# Substitutions in a minibinder against holo-[acyl-carrier-protein] synthase

The target is bacterial holo-[acyl-carrier-protein] synthase.

Target sequence: MNFIGHGIDLVACERIRVILEKEGSPFEARVFTPAEIAYCRRKKDPVPHFAARFAAKEAYGKAMGVGLGASGDLLEVEVVHDEKGAPHLRLAGRAKELLEAAGGRAVLSLSHDGAFATASVIIFGA

Starting binder: ELDLRYDGDDTDRSYAYLVVRVVASSGEPRDEALRRAREYFAGASPAERDYAERLFRRYWDEARRR

Backbone model:
């Protein structure tokens, strides 16, 4: 198992709140999968959870060294939860192809506290 | 190499990308999308506004390539 890359991102929750309030549901659908929206909207305050999901998508792009602007990849990088409630990345499309071409496996960690949400993504190879 | 360099806060870079992504993929004509993107940065520093505009051009072009 070898190290391939690492990305970290920090997102101000208030900036996400402003965009969600101004753009509404069409914005949510362009950035977040239906499952991600449902998860976040079940929370008392969805904003930190949306912020964390955006941070995860950005951290993945940084870890791969290509950035988010390389493809329409925000929806292709999905935060999901296993049966223990731990977050993981599920990849589709170009995001998945990039990871497979690198021979990598992605590991995700999320956190939010106060005004910020953060995500860390590490890519390992076989 | 990266021609979208910006020495500002990582939070500023993430925000600029999010705004640009949302606005450029809205289905609006380019002029209208760019105008809305600029509105998000009206109170921002010149460096942040420049970064956001450079991101808009890059993302707009990439989104329109097949």
């Amino acid at each position: 198992m070898n190290f391939i890359g690492h990305g970290i991102d920090l997102v101000a929750c208030e900036r996400i709140r402003v965009i969600l309030e101004k753009e509404g549901s069409p914005f949510e659908a362009r950035v977040f999968t239906p499952a991600e929206i449902a998860y976040c909207r079940r929370k008392k305050d969805p904003v930190p959870h949306f912020a964390a999901r955006f941070a995860a998508k950005e951290a993945y792009g940084k870890a791969m060294g290509v950035g988010l602007g390389a493809s329409g990849d925000l929806l292709e990088v999905e935060v999901v939860h296993d049966e223990k409630g731990a977050p993981h990345l599920r990849l589709a499309g170009r995001a998945k192809e990039l990871l497979e071409a690198a021979g990598g496996r992605a590991v995700l960690s999320l956190s939010h506290d106060g005004a910020f949400a953060t995500a860390s993504v590490i890519i390992f190879g076989a | 190499e990266l021609d979208l360099r910006y020495d500002g806060d990582d939070t500023d870079r993430s925000y600029a990308y999010l705004v640009v992504r949302v606005v450029a993929s809205s289905g609006e004509p380019r002029d209208e999308a760019l105008r809305r993107a600029r509105e998000y940065f009206a109170g921002a520093s010149p460096a942040e506004r420049d970064y956001a505009e450079r991101l808009f051009r890059r993302y707009w072009d990439e989104a329109r390539r097949r």

All structures and outcomes here are computational predictions, and none has been measured in the laboratory.

## Trial 1: L18Q and R36Q

In the starting design, the first parent, Leu18 on helix 1 packs against target Ile19, Phe27, Val31 and Phe54. Arg36 on helix 2 forms a salt bridge with target Glu23. With glutamine at both positions, computed binding goes down, and no reliable pose emerges. Lost hydrophobic packing, lost charge pairing or both could be responsible.

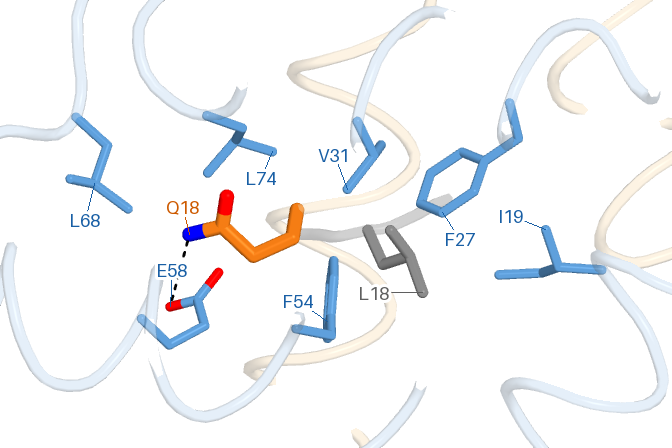
L18Q near target Ile19, Phe27, Val31 and Phe54, with the old side chain gray, the new one orange and target residues blue. The close-ups each come from a single predicted structure, whose polar contacts are dashed; only those that persist from model to model count as bonds in the text.

## Trial 2: R21I

Arg21 on helix 1 only grazes target Asp73 and Leu74. The isoleucine variant outperforms the parent in silico and replaces it. Ile21 packs against target Leu74, which probably suits a compact hydrophobic neighbor better than a flexible, charged one.

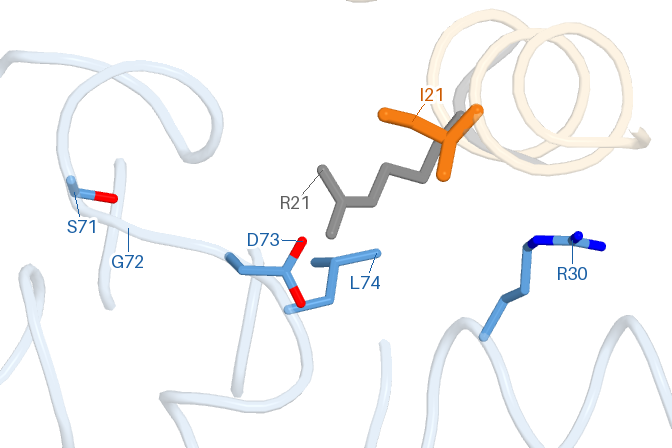
R21I near target Arg30, Asp73 and Leu74.

## Trial 3: T11E and R36H

Thr11 on helix 1 makes a backbone hydrogen bond to target Arg15, while Arg36 pairs with target Glu23. Substituting both lowers computed binding. Glu11 keeps its backbone bond and adds contacts, including a salt bridge to Arg15, but His36 merely brushes target Lys22. Losing the Glu23 bridge may outweigh the gains.

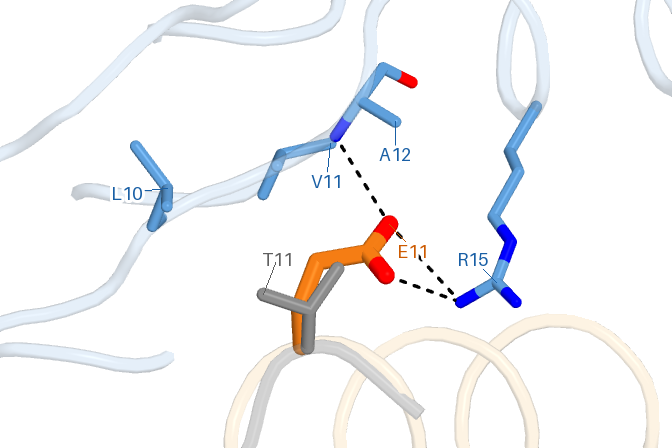
T11E beside target Leu10, Val11, Ala12 and Arg15.

## Trial 4: Y17W

Tyr17 on helix 1 lies against target Phe54, Glu58, Leu68 and Leu74. Tryptophan here underperforms in silico. It packs only on target loop residues Leu68 and Gly69, and binder Leu18 loses target Val31. The larger ring probably cannot settle where tyrosine does.

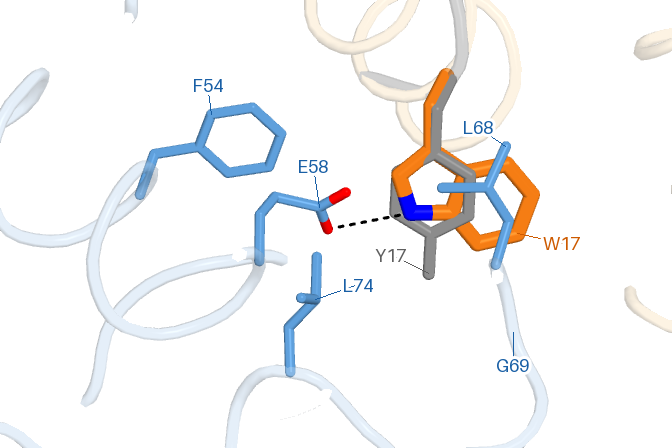
Y17W among target Phe54, Glu58, Leu68, Gly69 and Leu74.

## Trial 5: L18D

Leu18, seated among target Ile19, Phe27, Val31 and Phe54, becomes aspartate. Computed binding goes down sharply, and the binder cannot be placed with confidence. Burying a carboxylate among nonpolar side chains is likely too costly.

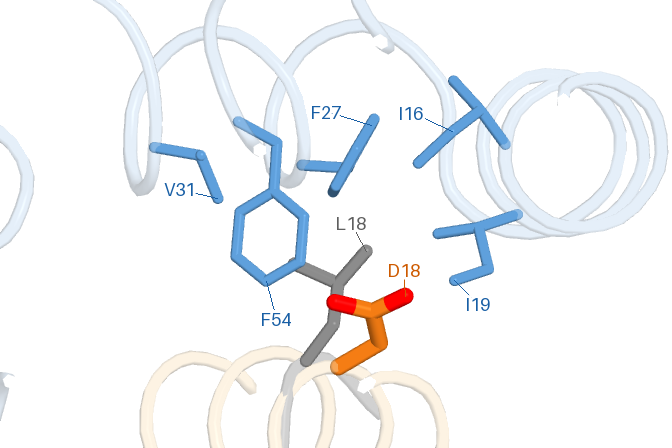
L18D overlaid on the parent's pose, with target Ile19, Phe27, Val31 and Phe54.

## Trial 6: S14T and Y15R

On helix 1, Ser14 hydrogen-bonds to target Asp9, and Tyr15 rests on target Arg15 and Ile19. The double substitution underperforms badly in silico, leaving the pose uncertain. The new arginine may repel target Arg15, or the branched threonine may crowd its site.

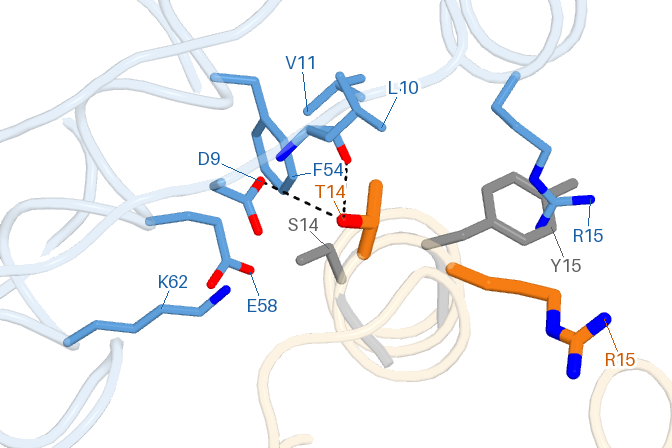
S14T and Y15R near target Asp9, Arg15, Glu58 and Lys62.

## Trial 7: T11S, S14D and Y17R

In the parent, Thr11 bonds to target Arg15, Ser14 to target Asp9, and Tyr17 covers target Phe54, Glu58, Leu68 and Leu74. Computed binding is essentially unchanged by the three substitutions, and the parent stays.

Ser11 adds a hydrogen bond to Arg15. Asp14 pairs with target Lys62 but sits near the like charges of Asp9 and Glu58. Arg17 forms a salt bridge with Glu58 and bonds to the target backbone at Leu68 and Gly69. These polar gains plausibly offset the repulsion and the lost aromatic packing.

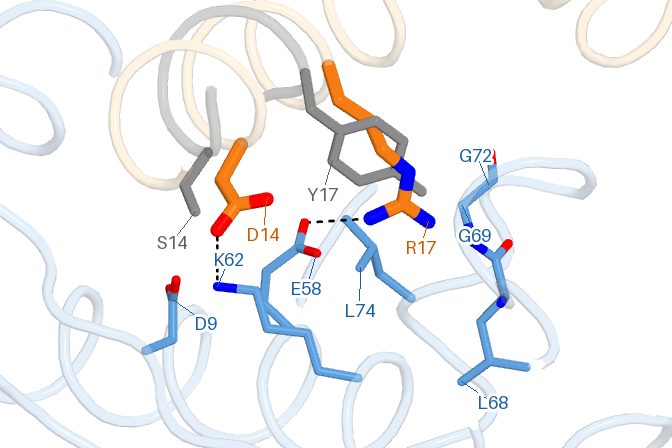
Y17R and S14D with target Asp9, Glu58, Lys62, Leu68 and Gly69.

## Trial 8: Y17K and V22N

Tyr17 is substituted along with Val22, a helix 1 residue that packs on target Glu23 and Phe27. Computed binding goes down. Lys17 pairs with target Glu58 but has neither tyrosine's packing nor arginine's backbone bonds. Asn22 keeps its packing and hydrogen-bonds to Glu23 and target Arg30. The sparser contacts at position 17 may explain the decline, though neither substitution is isolated.

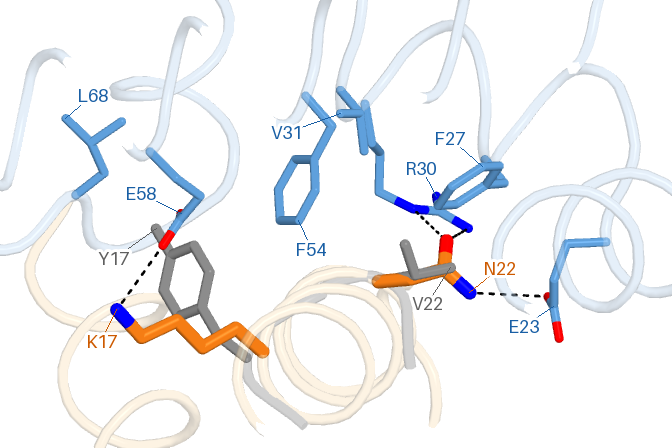
V22N and Y17K with target Glu23, Phe27, Arg30, Phe54 and Glu58.

## Trial 9: R36E

Arg36, the partner of target Glu23, has its charge reversed. The variant falls far below the parent in computed binding and yields no dependable pose. An attraction has presumably become a repulsion, consistent with both earlier declines involving this arginine.

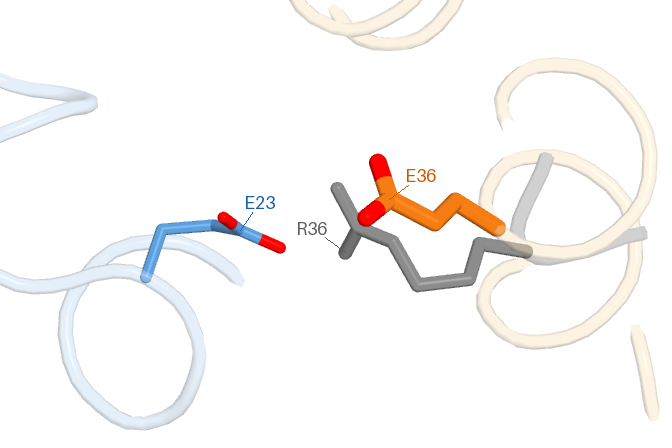
R36E opposite target Glu23.

## Trial 10: V22R

Val22, tucked against target Glu23 and Phe27, becomes arginine. This variant underperforms by a wide margin in silico, and its placement is unresolved. Despite the nearby glutamate, the site probably lacks room for a long, charged side chain.

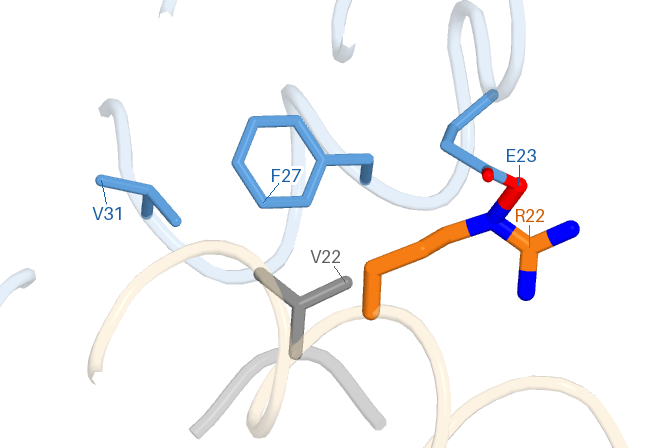
V22R near target Glu23, Phe27 and Val31.

## Trial 11: S25Q and E48S

Ser25 on helix 1 lightly touches target Arg30, and Glu48 on helix 3 just reaches target Arg15. With both substituted, computed binding goes down. Gln25 packs on Arg30, Ser48 makes no lasting contact, and binder Leu18 loses target Val31. That loss or weaker attraction to Arg15 may contribute, but the contacts give no clear cause.

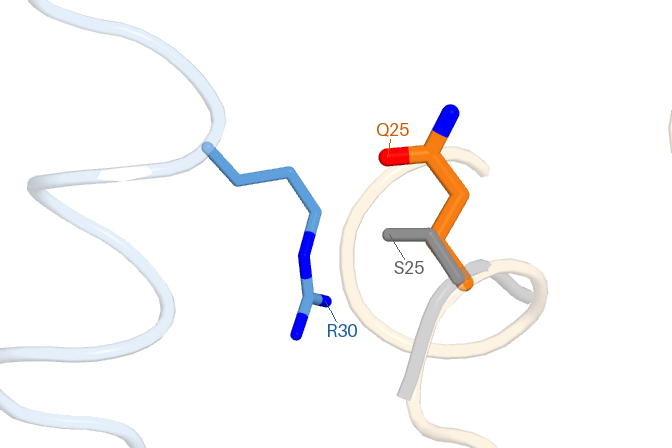
S25Q beside target Arg30.

## Trial 12: Y15K, V22P and S25E

Tyr15 contacts target Arg15 and Ile19, Val22 contacts target Glu23 and Phe27, and Ser25 skims target Arg30. The triple variant underperforms severely in silico, without a credible pose. Proline may distort helix 1, and lysine would bring positive charge toward target Arg15.

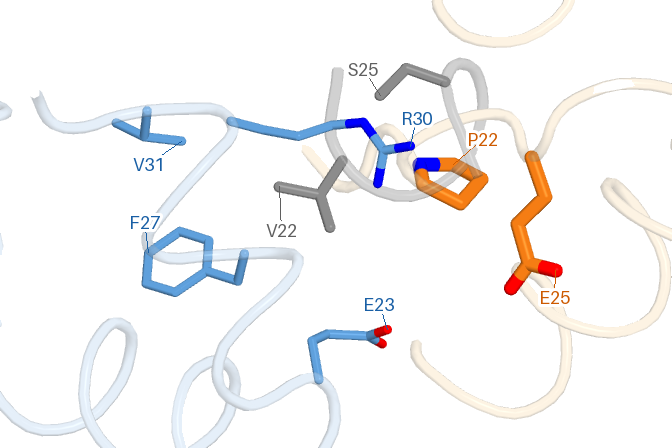
V22P and S25E overlaid on the parent's pose, with target Glu23, Phe27, Arg30 and Val31.

## Trial 13: L18T

Threonine replaces Leu18 in the cluster of target Ile19, Phe27, Val31 and Phe54. Computed binding goes down. Thr18 reaches only Phe27, the pose shifts, and binder Asp10, Thr11 and Ser14 lose their bonds to target Lys62, Arg15 and Asp9, respectively. Together with the glutamine and aspartate variants, this suggests that leucine's nonpolar bulk anchors the helix.

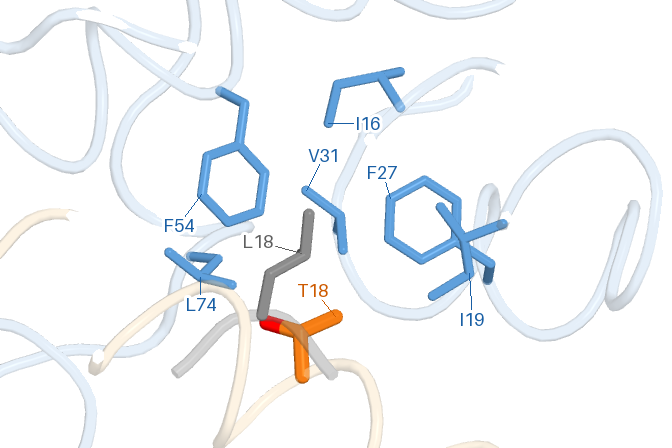
L18T among target Ile19, Phe27, Val31 and Phe54.

## Trial 14: L2P, Y15F and A63E

Tyr15 packs on target Arg15 and Ile19, while Leu2 in a loop and Ala63 on helix 3 have no persistent target contact. Computed binding goes up, and all three substitutions pass into the new parent.

Phe15 keeps both contacts, Pro2 makes none, and Glu63 forms a salt bridge with target Arg30. Binder Ser14 also gains a hydrogen bond to target Glu58. The new bridge is a plausible contributor, but its share cannot be separated.

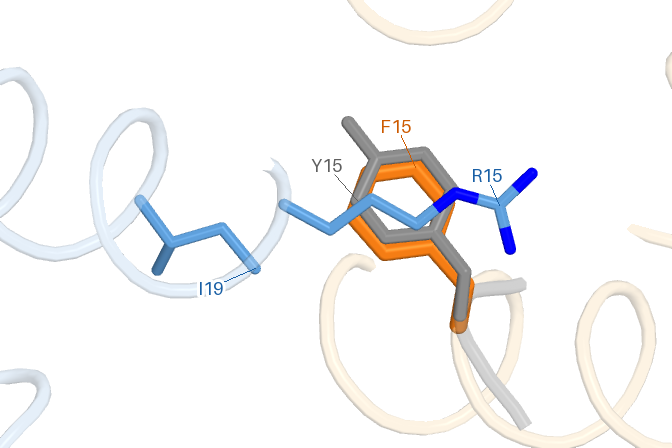
Y15F against target Arg15 and Ile19.

## Trial 15: T11P, G43D and R58A

Thr11 packs on target Leu10 and bonds through its backbone to target Arg15. Gly43 in a loop and Arg58 on helix 3 lack stable target contacts. The variant underperforms the parent in silico. Pro11 scarcely reaches Arg15, binder Asp10 loses its bridge to target Lys62, and Asp43 and Ala58 remain uninvolved. Proline may disturb the local backbone.

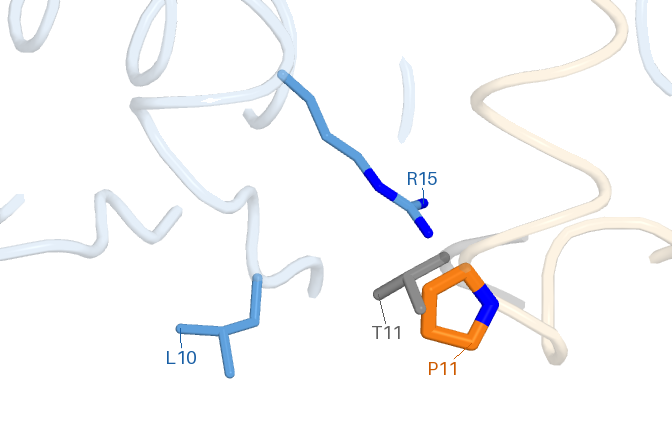
T11P near target Leu10 and Arg15.

## Trial 16: I21W, Y40K and E63L

Ile21 packs on target Leu74, and Glu63 pairs with target Arg30. Tyr40 on helix 2 lies on target Ile19 and Lys22 and hydrogen-bonds to target Glu23. Substituting all three sends computed binding steeply down, and no trustworthy pose remains. Crowding by Trp21, repulsion between Lys40 and target Lys22, and the lost salt bridge are all possible causes.

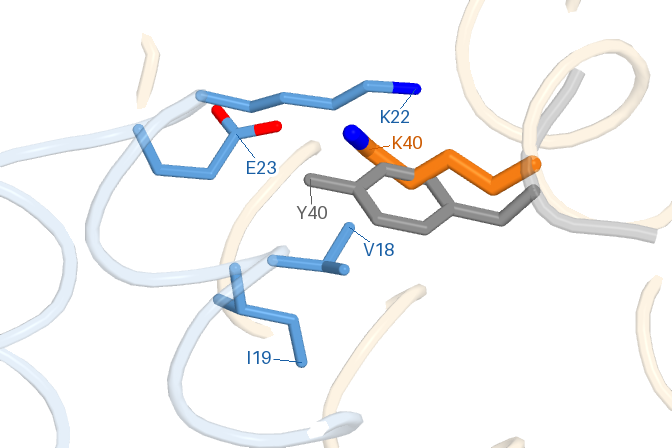
Y40K overlaid on the parent's pose, with target Val18, Ile19, Lys22 and Glu23.

## Trial 17: E28P and A52V

Neither Glu28, in a loop, nor Ala52, on helix 3, makes sustained target contact. The double variant outperforms the parent in silico, and both substitutions are kept.

The new residues also stay off the interface. Elsewhere, binder Val22 gains target Ile19 as Phe15 loses it, Tyr40 gains target Val18, and Tyr59 bonds to the backbone of target Leu68. The effect is presumably indirect, perhaps through a stiffer loop or altered helix packing.

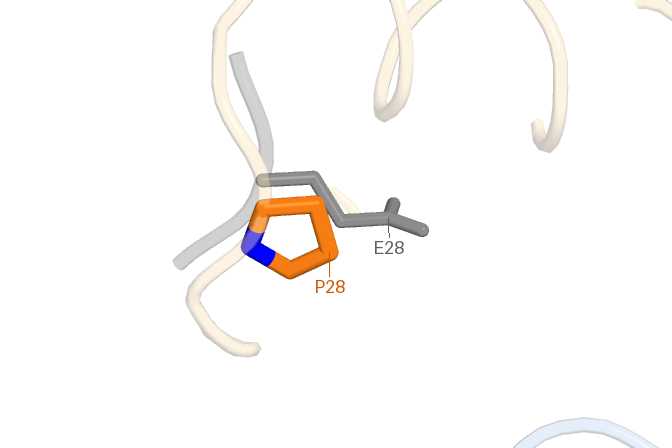
E28P, with no target residue close enough to be drawn.

## Final design: L2P, Y15F, R21I, E28P, A52V and A63E

The trial 17 variant is the best overall. It far outperforms the starting design in silico, and its interface is predicted with confidence.

Final binder: EPDLRYDGDDTDRSFAYLVVIVVASSGPPRDEALRRAREYFAGASPAERDYVERLFRRYWDEERRR

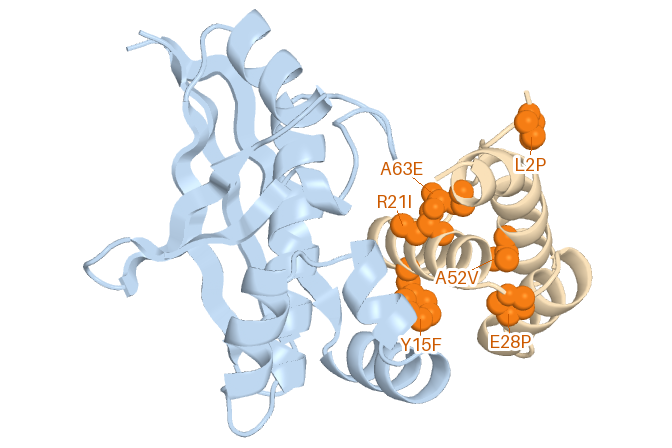
The final complex, with the target pale blue, the binder pale orange and side chains that differ from the start as orange spheres.

## What the predictions favor

Helix 1 carries most of the modelled interface. The predictions favor leucine at binder position 18, against target Ile19, Phe27, Val31 and Phe54, with a compact residue such as valine at 22 and an aromatic at 15. Tyrosine suits position 17 beside target Leu68 and Leu74, although arginine is tolerated in one combination. Isoleucine is preferred to arginine at 21, even though its Leu74 contact is not evident in the final model.

Around this core, the predictions favor complementary charges: binder Arg36 with target Glu23, Asp10 with target Lys62, Asp12 with target Arg15, and Glu63 with target Arg30. Only the first is tested by a single substitution. Binder Tyr40 adds packing and a further bond to Glu23.

The predictions disfavor polar residues at 18, tryptophan at 17, arginine at 22 and charge reversal at 36. With less certainty, because other substitutions accompany them, they also argue against positive charge at 15 or 40 and proline within helix 1.